Tuning a nanobody against a Sphingomonadales dehydrogenase/reductase

The starting design is a nanobody that sits across strands, loops and a helix end of its target, a putative short-chain type dehydrogenase/reductase from Sphingomonadales. Every structure and binding effect described here is computed rather than measured.

Target: MFDFTGSHVLVTGGSSGIGAGIATAFLQAGARVIITGTRDTVEPELIPPGADYLPLRLHDRDSIHSLARELDKIDILVNNAGGTAVPEDFDAAIDANLKGVHALTTACLPLLAQSDHDGGGAVVTIASMMAIFGNSIFPGYSAAKAGLLLLTKSLAQQWGAKGVRINAVAPGPVRTRMTERYADDPAYGPATAQRMALGRWGTPEDIAGPTLFLASSAARFITGECLVASGGYMIAEA

Starting nanobody: QVQLVESGGGLVQAEGSLRLSCLVSGDVPDDFSAGWYRQAPGKQREFVARISWSGRTKYADSVRGRFTISKDNSKKTLYLQMGSLQPEDTAVYYCRLLYRNIYWGQGTQVTVSS

Computed backbone of the complex, before any changes:
């Protein structure tokens, strides 16, 4: 569908789940892809054919600097790495999911500004429906994801004149290895699916398509926006 | 299957020169990305130099102008030419390759005497 031949793409958190789906879609579209994860190395089976893997720990500024040092050219940054923990440490959630993402994005922006990619260099940040809905378990993660939505607007304003577009995707419920126990639960899985107009849990591919679109020249007049890709999650009054 | 073997380390007097080599073996494309790191006793491993798949180089500030990284794609060998060596350069030097994963060599000792 999209052609990214000659493009250099960084997908953080690209060894599993949504990130792996996004990385695979870019590879299939002809891009050169670097993925990240938190481990120093990963099993080769977790690295899509044609991708390179680098470690990234978003709470660790030395890790971010080390990754940035490896980059010569970047046309597209996908900020997908991050996560939750139980119990949540609020400060750690902010450090990784907001501050770390900002630090990495800032390190990449000068390279993105030099991109000759049609439509300019692009950032796509993977937010969450938790940026929009509150919850009692992950207030730090939710605050960080909400902060990313406004940061997207601020960075788009700052870097638009340099030819860089900066947008977000907010996924709804997606079945991954980390969520399959909920998606496959005989009560919770169907109940959650019923809250989506499309009546089903998403897949990583359902998020990859919108991500590639926002990174593509088809989105050349789109910046500072958040695209909700949720199957219609909780859009109607019950 | 990918292995990195460093050589060329040793003892050298201050202001001297050394050339490190790193032989890359295994199924690795000719346009690999690689670099050198070093670790002094009691310190964390630190970046020294790297050369990308496109041939662009980067250096740590502490070695800029004194060290030169290069590679020979046909021999699958990475080089670090070290000049104007100082006692602060004393460390174990590690070759590092990026191809799908990161691979490290076993290291070679460089000792710079005053």
């Amino acid at each position: 569908m999209f052609d990214f031949t000659g493009s250099h793409v960084l997908v953080t958190g690209g060894s599993s789940g949504i990130g792996a789906g996004i990385a695979t879609a870019f590879l299939q579209a002809g891009a050169r892809v670097i993925i990240t994860g938190t481990r120093d190395t990963v099993e080769p089976e977790l690295i899509p054919p044609g991708a390179d893997y680098l470690p990234l720990r978003l709470h660790d500024r030395d890790s971010i600097h080390s990754l940035a040092r490896e980059l010569d050219k970047i046309d597209i940054l996908v900020n997908n790495a991050g996560g939750t923990a139980v119990p949540e440490d609020f400060d750690a959630a902010i450090d990784a999911n907001l501050k770390g993402v900002h630090a990495l994005t800032t390190a990449c922006l000068p390279l993105l500004a030099q991109s000759d990619h049609d439509g300019g260099g692009a950032v796509v940040t993977i937010a969450s429906m938790m940026a929009i809905f509150g919850n009692s378990i992950f207030p730090g993660y939710s605050a960080a994801k909400a902060g990313l939505l406004l940061l997207t607007k601020s960075l788009a304003q700052q870097w638009g004149a340099k030819g860089v577009r900066i947008n977000a995707v907010a996924p709804g419920p997606v079945r991954t290895r980390m969520t399959e126990r909920y998606a496959d639960d005989p009560a919770y899985g169907p109940a959650t699916a019923q809250r989506m107009a499309l009546g089903r849990w998403g897949t990583p591919e359902d998020i990859a398509g919108p991500t590639l679109f926002l990174a593509s020249s088809a989105a050349r007049f789109i910046t500072g926006e958040c695209l909700v890709a949720s199957g219609g999650y909780m859009i109607a009054e019950a | 299957q990918v292995q990195l073997v460093e050589s060329g380390g040793g003892l050298v007097q201050a202001e001297g020169s050394l050339r490190l080599s790193c032989l890359v073996s295994g199924d690795v494309p000719d346009d690999f990305s690689a670099g050198w790191y070093r670790q002094a006793p009691g310190k964390q491993r630190e970046f020294v130099a790297r050369i990308s798949w496109s041939g662009r180089t980067k250096y740590a500030d502490s070695v800029r102008g004194r060290f030169t990284i290069s590679k020979d794609n046909s021999k699958k060998t990475l080089y670090l030419q070290m000049g104007s060596l100082q006692p602060e350069d004393t460390a174990v030097y590690y070759c590092r390759l990026l191809y799908r994963n990161i691979y490290w060599g076993q290291g070679t000792q460089v000792t710079v005497s005053s």

Numbering is sequential along each chain. In the nanobody's CDR2 loop, Arg50, Ser52 and Arg56 surround target Asp72, while Trp53 rests against target His8 and Arg32. In CDR3, Arg96 pairs with target Glu70, Leu98 and Ile102 meet target Leu54, and the Arg100 backbone hydrogen-bonds to target Asp52 and Tyr53.

1. What do p.Lys58Tyr and p.Arg96His do together? Result: the pair is predicted to be neutral and is not kept. The nanobody docks differently. Position 58 trades backbone bonds with target Arg69 and Leu71 for hydrogen bonds to target Asp52 and Tyr53, while position 96 leaves target Glu70 for target Pro49. Similar outcomes can hide different interfaces.

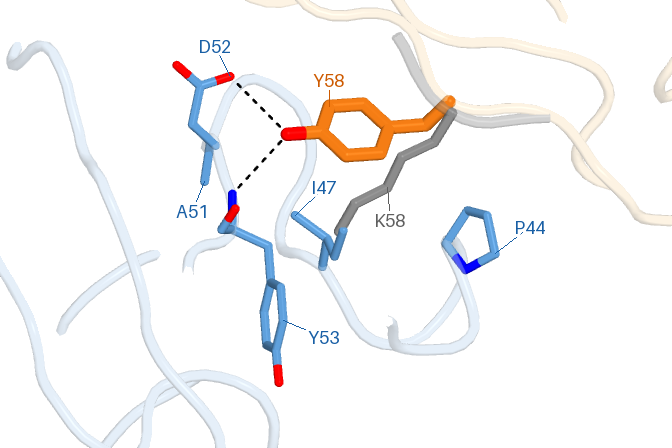
p.Lys58Tyr near target Asp52 and Tyr53, with the old binder overlaid on the new pose (old side chain gray, new orange, target blue). Only one of the repeated predictions is pictured each time, with dashes for its possible hydrogen bonds; the text counts only contacts that most of the models share.

2. What about p.Phe32Ala in CDR1? Result: this variant is predicted to bind better and becomes the working design. Neither side chain holds a steady target contact, but neighboring Asp31 gains a salt bridge to target Arg32, while packing against target Arg69 and Pro55 is lost. Removing the ring may let the loop resettle.

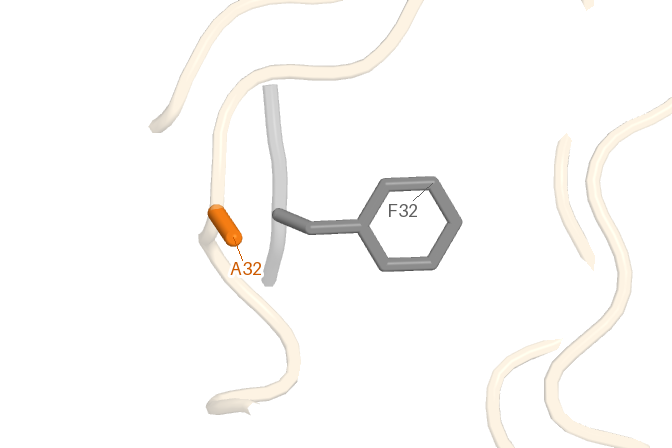
p.Phe32Ala, with no target residue near enough to draw.

3. How do p.Arg50Asn, p.Leu98Phe, p.Arg100Tyr and p.Asn101Phe fare? Result: they are predicted to be strongly deleterious. No reliable pose emerges. Arg50, Arg100 and Asn101 all hydrogen-bond to target backbone in the working design, and shorter or aromatic replacements may fail to reproduce that geometry.

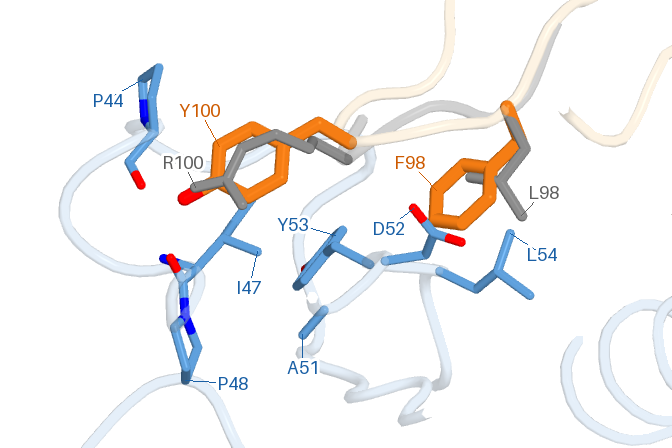
p.Arg100Tyr and p.Leu98Phe overlaid on the earlier pose, near target Ile47, Asp52 and Leu54.

4. What does p.Asp31Tyr change? Result: the nanobody is predicted to bind worse. The salt bridge with target Arg32 gives way to simple packing, suggesting that a ring compensates poorly for the lost charge pairing.

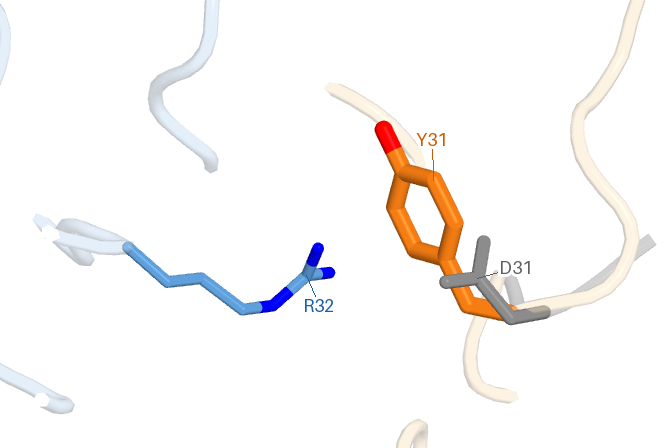
p.Asp31Tyr beside target Arg32.

5. What happens with p.Arg96His and p.Arg100Ser? Result: predicted binding is far worse. The variant cannot be placed with confidence. It gives up both the arginine that pairs with target Glu70 and the one that reaches the backbone of target Pro44 and Ile47, losses that may compound.

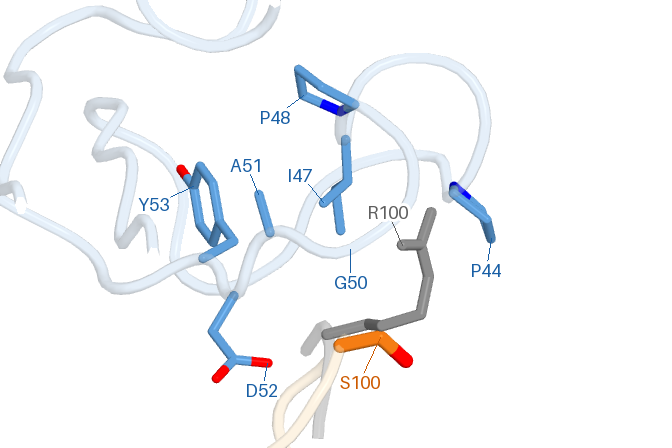
p.Arg100Ser overlaid on the earlier pose, near target Pro44, Ile47 and Asp52.

6. And p.Trp53Gly with p.Asn101Asp? Result: this pair is predicted to be strongly deleterious. The docking becomes uncertain. Glycine has no ring to lay against target His8 and Arg32, and aspartate lacks the amide donor that may link Asn101 to the backbone of target Val42. Either could matter.

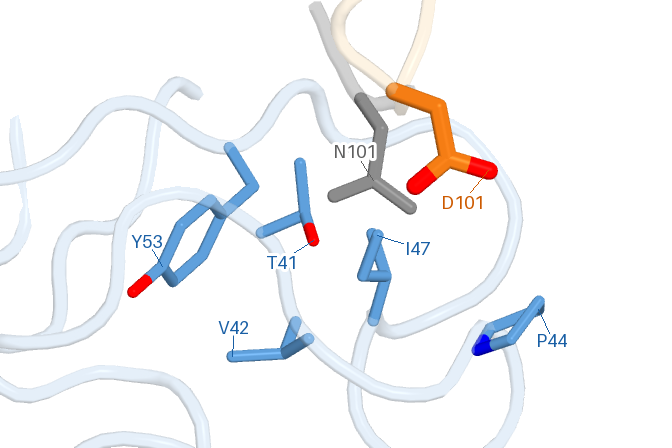
p.Asn101Asp overlaid on the earlier pose, near target Thr41 and Val42.

7. What does p.Tyr99Ile do alone? Result: the variant is predicted to bind far worse. Tyr99 only grazes target Asp52, so contacts do not explain why a dependable pose disappears. Perhaps branched isoleucine disturbs the shape of CDR3.

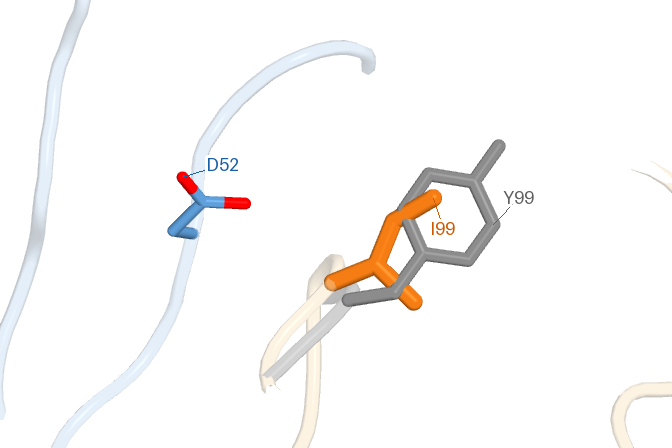
p.Tyr99Ile near target Asp52.

8. How about p.Arg56Asn and p.Asn101Gly? Result: together they are predicted to be strongly deleterious. The original side chains bond to the backbone of target Asp72 and Val42, respectively. The variant finds no convincing placement, and neither substitution can be singled out.

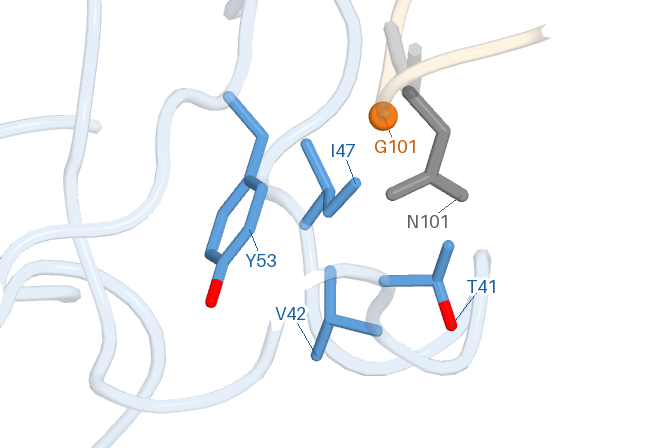
p.Asn101Gly near target Thr41 and Val42.

9. What follows from p.Arg50Tyr, p.Ser52Thr, p.Leu98Met and p.Tyr99Ala? Result: the nanobody is predicted to bind much worse. Its pose is unresolved. This step alters CDR2's partners for target Arg69 and Asp72 along with CDR3's packing near target Asp52, so either loop could be responsible.

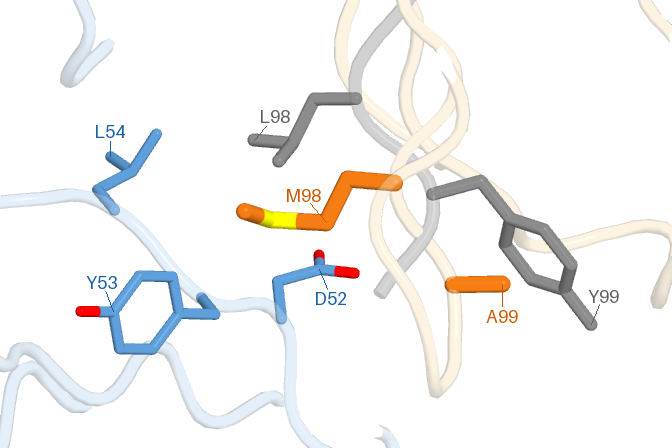
p.Leu98Met and p.Tyr99Ala near target Asp52, Tyr53 and Leu54.

10. What do p.Ser54Asn and p.Arg100Ser do? Result: they are predicted to be deleterious. Position 54 loses its hydrogen bond to target Asp72, although Lys58 gains a salt bridge there. Ser100 keeps the backbone bonds to target Asp52 and Tyr53 but no longer reaches target Pro44 and Ile47, which suggests that arginine's length is useful.

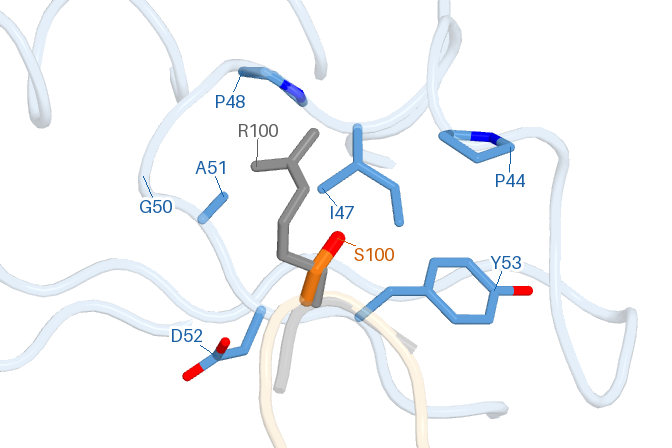
p.Arg100Ser near target Pro44, Ile47, Asp52 and Tyr53.

11. How does p.Leu98Met fare alone? Result: predicted binding is far worse. Methionine lies against target Asp52 and Leu54 just as leucine does, so the contacts offer no explanation. Leucine's branched shape may fit more snugly than a flexible chain.

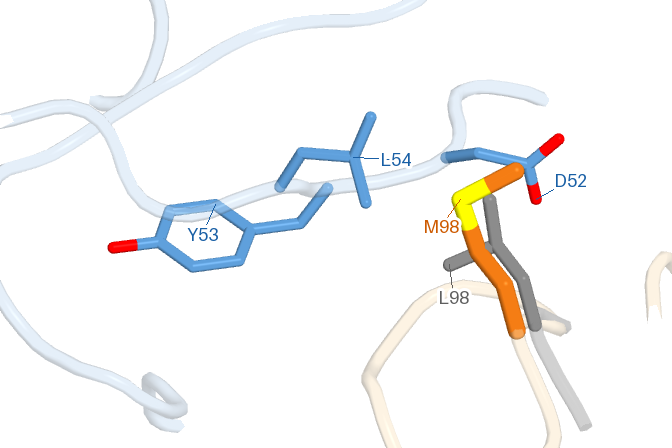
p.Leu98Met beside target Asp52 and Leu54.

12. What about p.Leu98Gly? Result: it is predicted to be strongly deleterious. No side chain remains to cover target Asp52 and Leu54, and no trustworthy pose forms. Taken with methionine, this suggests the site needs both nonpolar bulk and a particular shape.

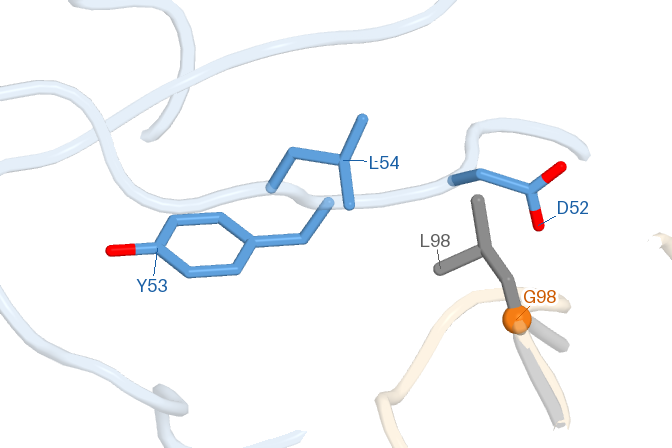
p.Leu98Gly overlaid on the earlier pose, near target Asp52 and Leu54.

13. What comes of p.Asp31Glu and p.Ser52Gly? Result: the pair is predicted to be beneficial and joins the working design. Position 31's salt bridge to target Arg32 and position 52's hydrogen bond to target Asp72 both fade to glancing contacts. However, the Trp53 backbone now bonds to target Asp72, Arg50 bonds to the backbone of target Leu71, and Phe47 again meets target Arg69. Glycine may let CDR2 settle closer, though its effect is not isolated.

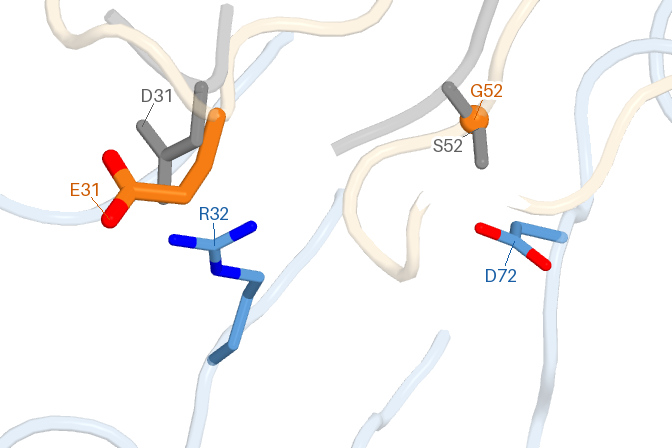
p.Asp31Glu and p.Ser52Gly with target Arg32 and Asp72.

14. How do p.Glu31Asp, p.Ala32Leu, p.Arg56Asn and p.Tyr99His compare? Result: they are predicted to be neutral, and the working design stands. Asp31 and Leu32 make no lasting target contact, and Asn56 replaces a salt bridge to target Asp72 with a hydrogen bond and packing. His99 brushes target Asp52 as tyrosine does, hinting that another flat ring is tolerated.

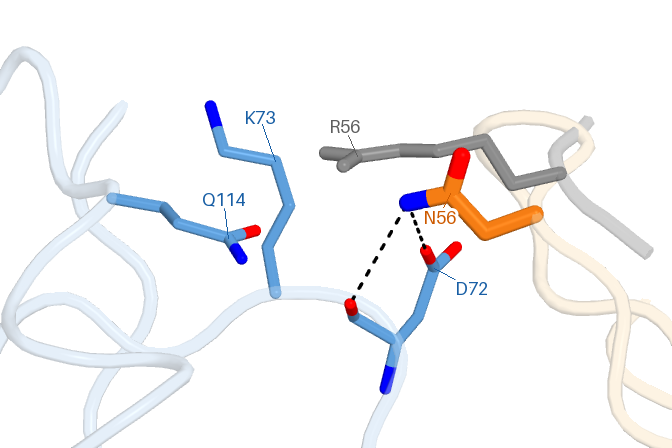
p.Arg56Asn near target Asp72 and Lys73.

15. What happens with p.Glu31Thr, p.Ser54Leu, p.Arg56Lys and p.Thr57Ile? Result: this variant is predicted to bind better and becomes the working design. Leu54 gives up serine's side-chain bond to target Asp72, keeps the backbone bond, and nestles against target His8, Asp72 and Lys73. Lys56 holds target Asp72 through packing and backbone hydrogen bonds in place of a salt bridge, which Arg50 now supplies. Arg50 and Trp53 also gain contact with target Glu70. Thr31 and Ile57 have no steady target contact, so the gain plausibly comes from positions 54 and 56, though neither is tested alone.

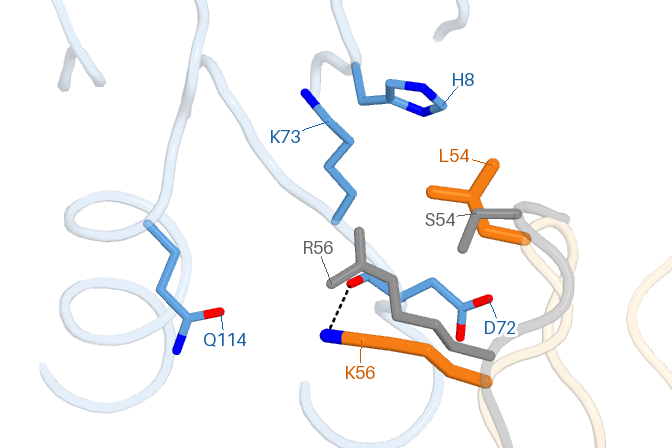
p.Ser54Leu and p.Arg56Lys near target His8, Asp72 and Lys73.

16. What do p.Ser33Gly, p.Gly52Asn, p.Leu54Tyr and p.Asn101Leu do? Result: the set is predicted to be strongly deleterious. Asn52 gains a hydrogen bond to target Asp72, but Tyr54 touches only target His8, and Trp53 loses its bond to target His8 and its contact with target Ile34. Leu101 swaps the bond to the backbone of target Val42 for packing against target Ile47 and Tyr53. Larger residues may crowd CDR2 while CDR3 loses an anchor.

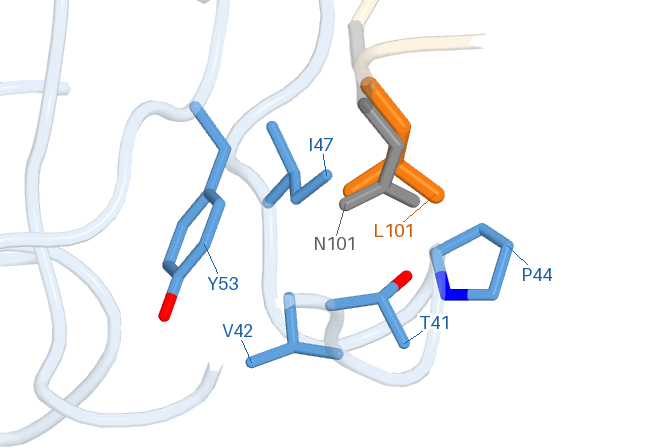
p.Asn101Leu near target Val42, Ile47 and Tyr53.

17. How about p.Ser33Arg, p.Leu54Tyr, p.Lys56Asn and p.Asn101Val? Result: the nanobody is predicted to bind worse. Arg33 gains a salt bridge to target Glu70, but Tyr54 again meets only target His8, and Asn56 reaches target Asp72 without the backbone bonds. Val101 touches target Val42 and Pro44 without hydrogen bonding. The added charge pair apparently cannot offset these losses.

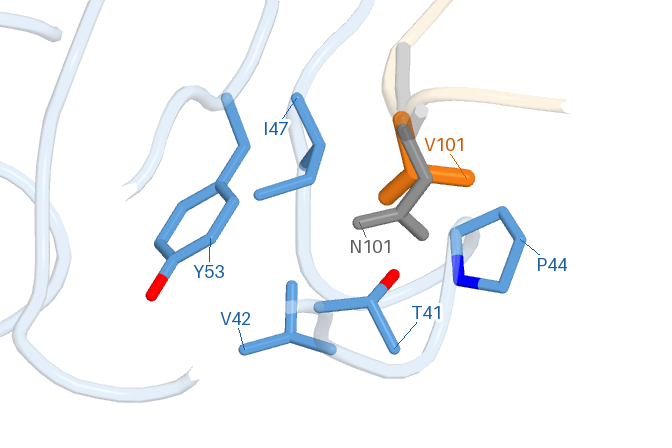
p.Asn101Val near target Val42 and Pro44.

The best design comes from step 15 and is predicted to bind far better than the start, with a confidently modelled interface. Relative to the start, it carries p.Asp31Thr, p.Phe32Ala, p.Ser52Gly, p.Ser54Leu, p.Arg56Lys and p.Thr57Ile.

Final nanobody: QVQLVESGGGLVQAEGSLRLSCLVSGDVPDTASAGWYRQAPGKQREFVARIGWLGKIKYADSVRGRFTISKDNSKKTLYLQMGSLQPEDTAVYYCRLLYRNIYWGQGTQVTVSS

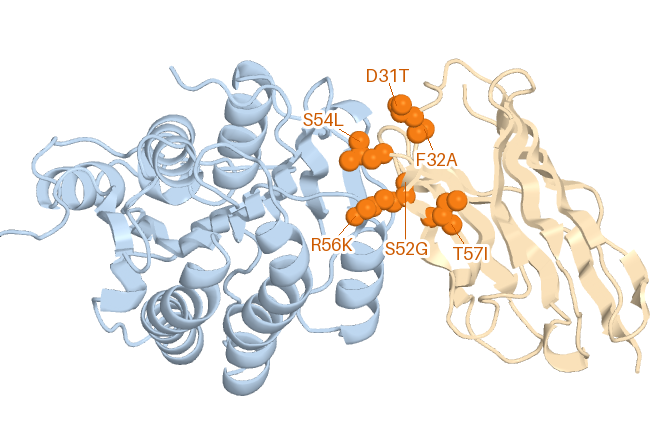
The final complex, with the target pale blue, the nanobody pale orange and side chains that differ from the start as orange spheres.

The predictions favor a binder that grips two patches. Around target Asp72, they favor a CDR2 that offers backbone hydrogen bonds from positions 53 to 56, supported by positively charged Arg50 and Lys58. Trp53 and Leu54 supply packing near target His8, and a small residue at 52 appears to suit this arrangement. Along target Asp52 to Leu54 and the adjoining loop, they favor leucine at binder position 98, a flat ring at 99, long Arg100 and polar Asn101 to reach target backbone, and nonpolar Ile102. Arg96 adds a charge pair with target Glu70.

The clearest things to avoid are methionine or glycine at 98, isoleucine at 99 and, less severely, tyrosine at 31, each predicted to be deleterious alone. Tyrosine at 54 and replacements of Arg50, Trp53, Arg100 or Asn101 also look unfavorable, though that evidence comes only from combined substitutions.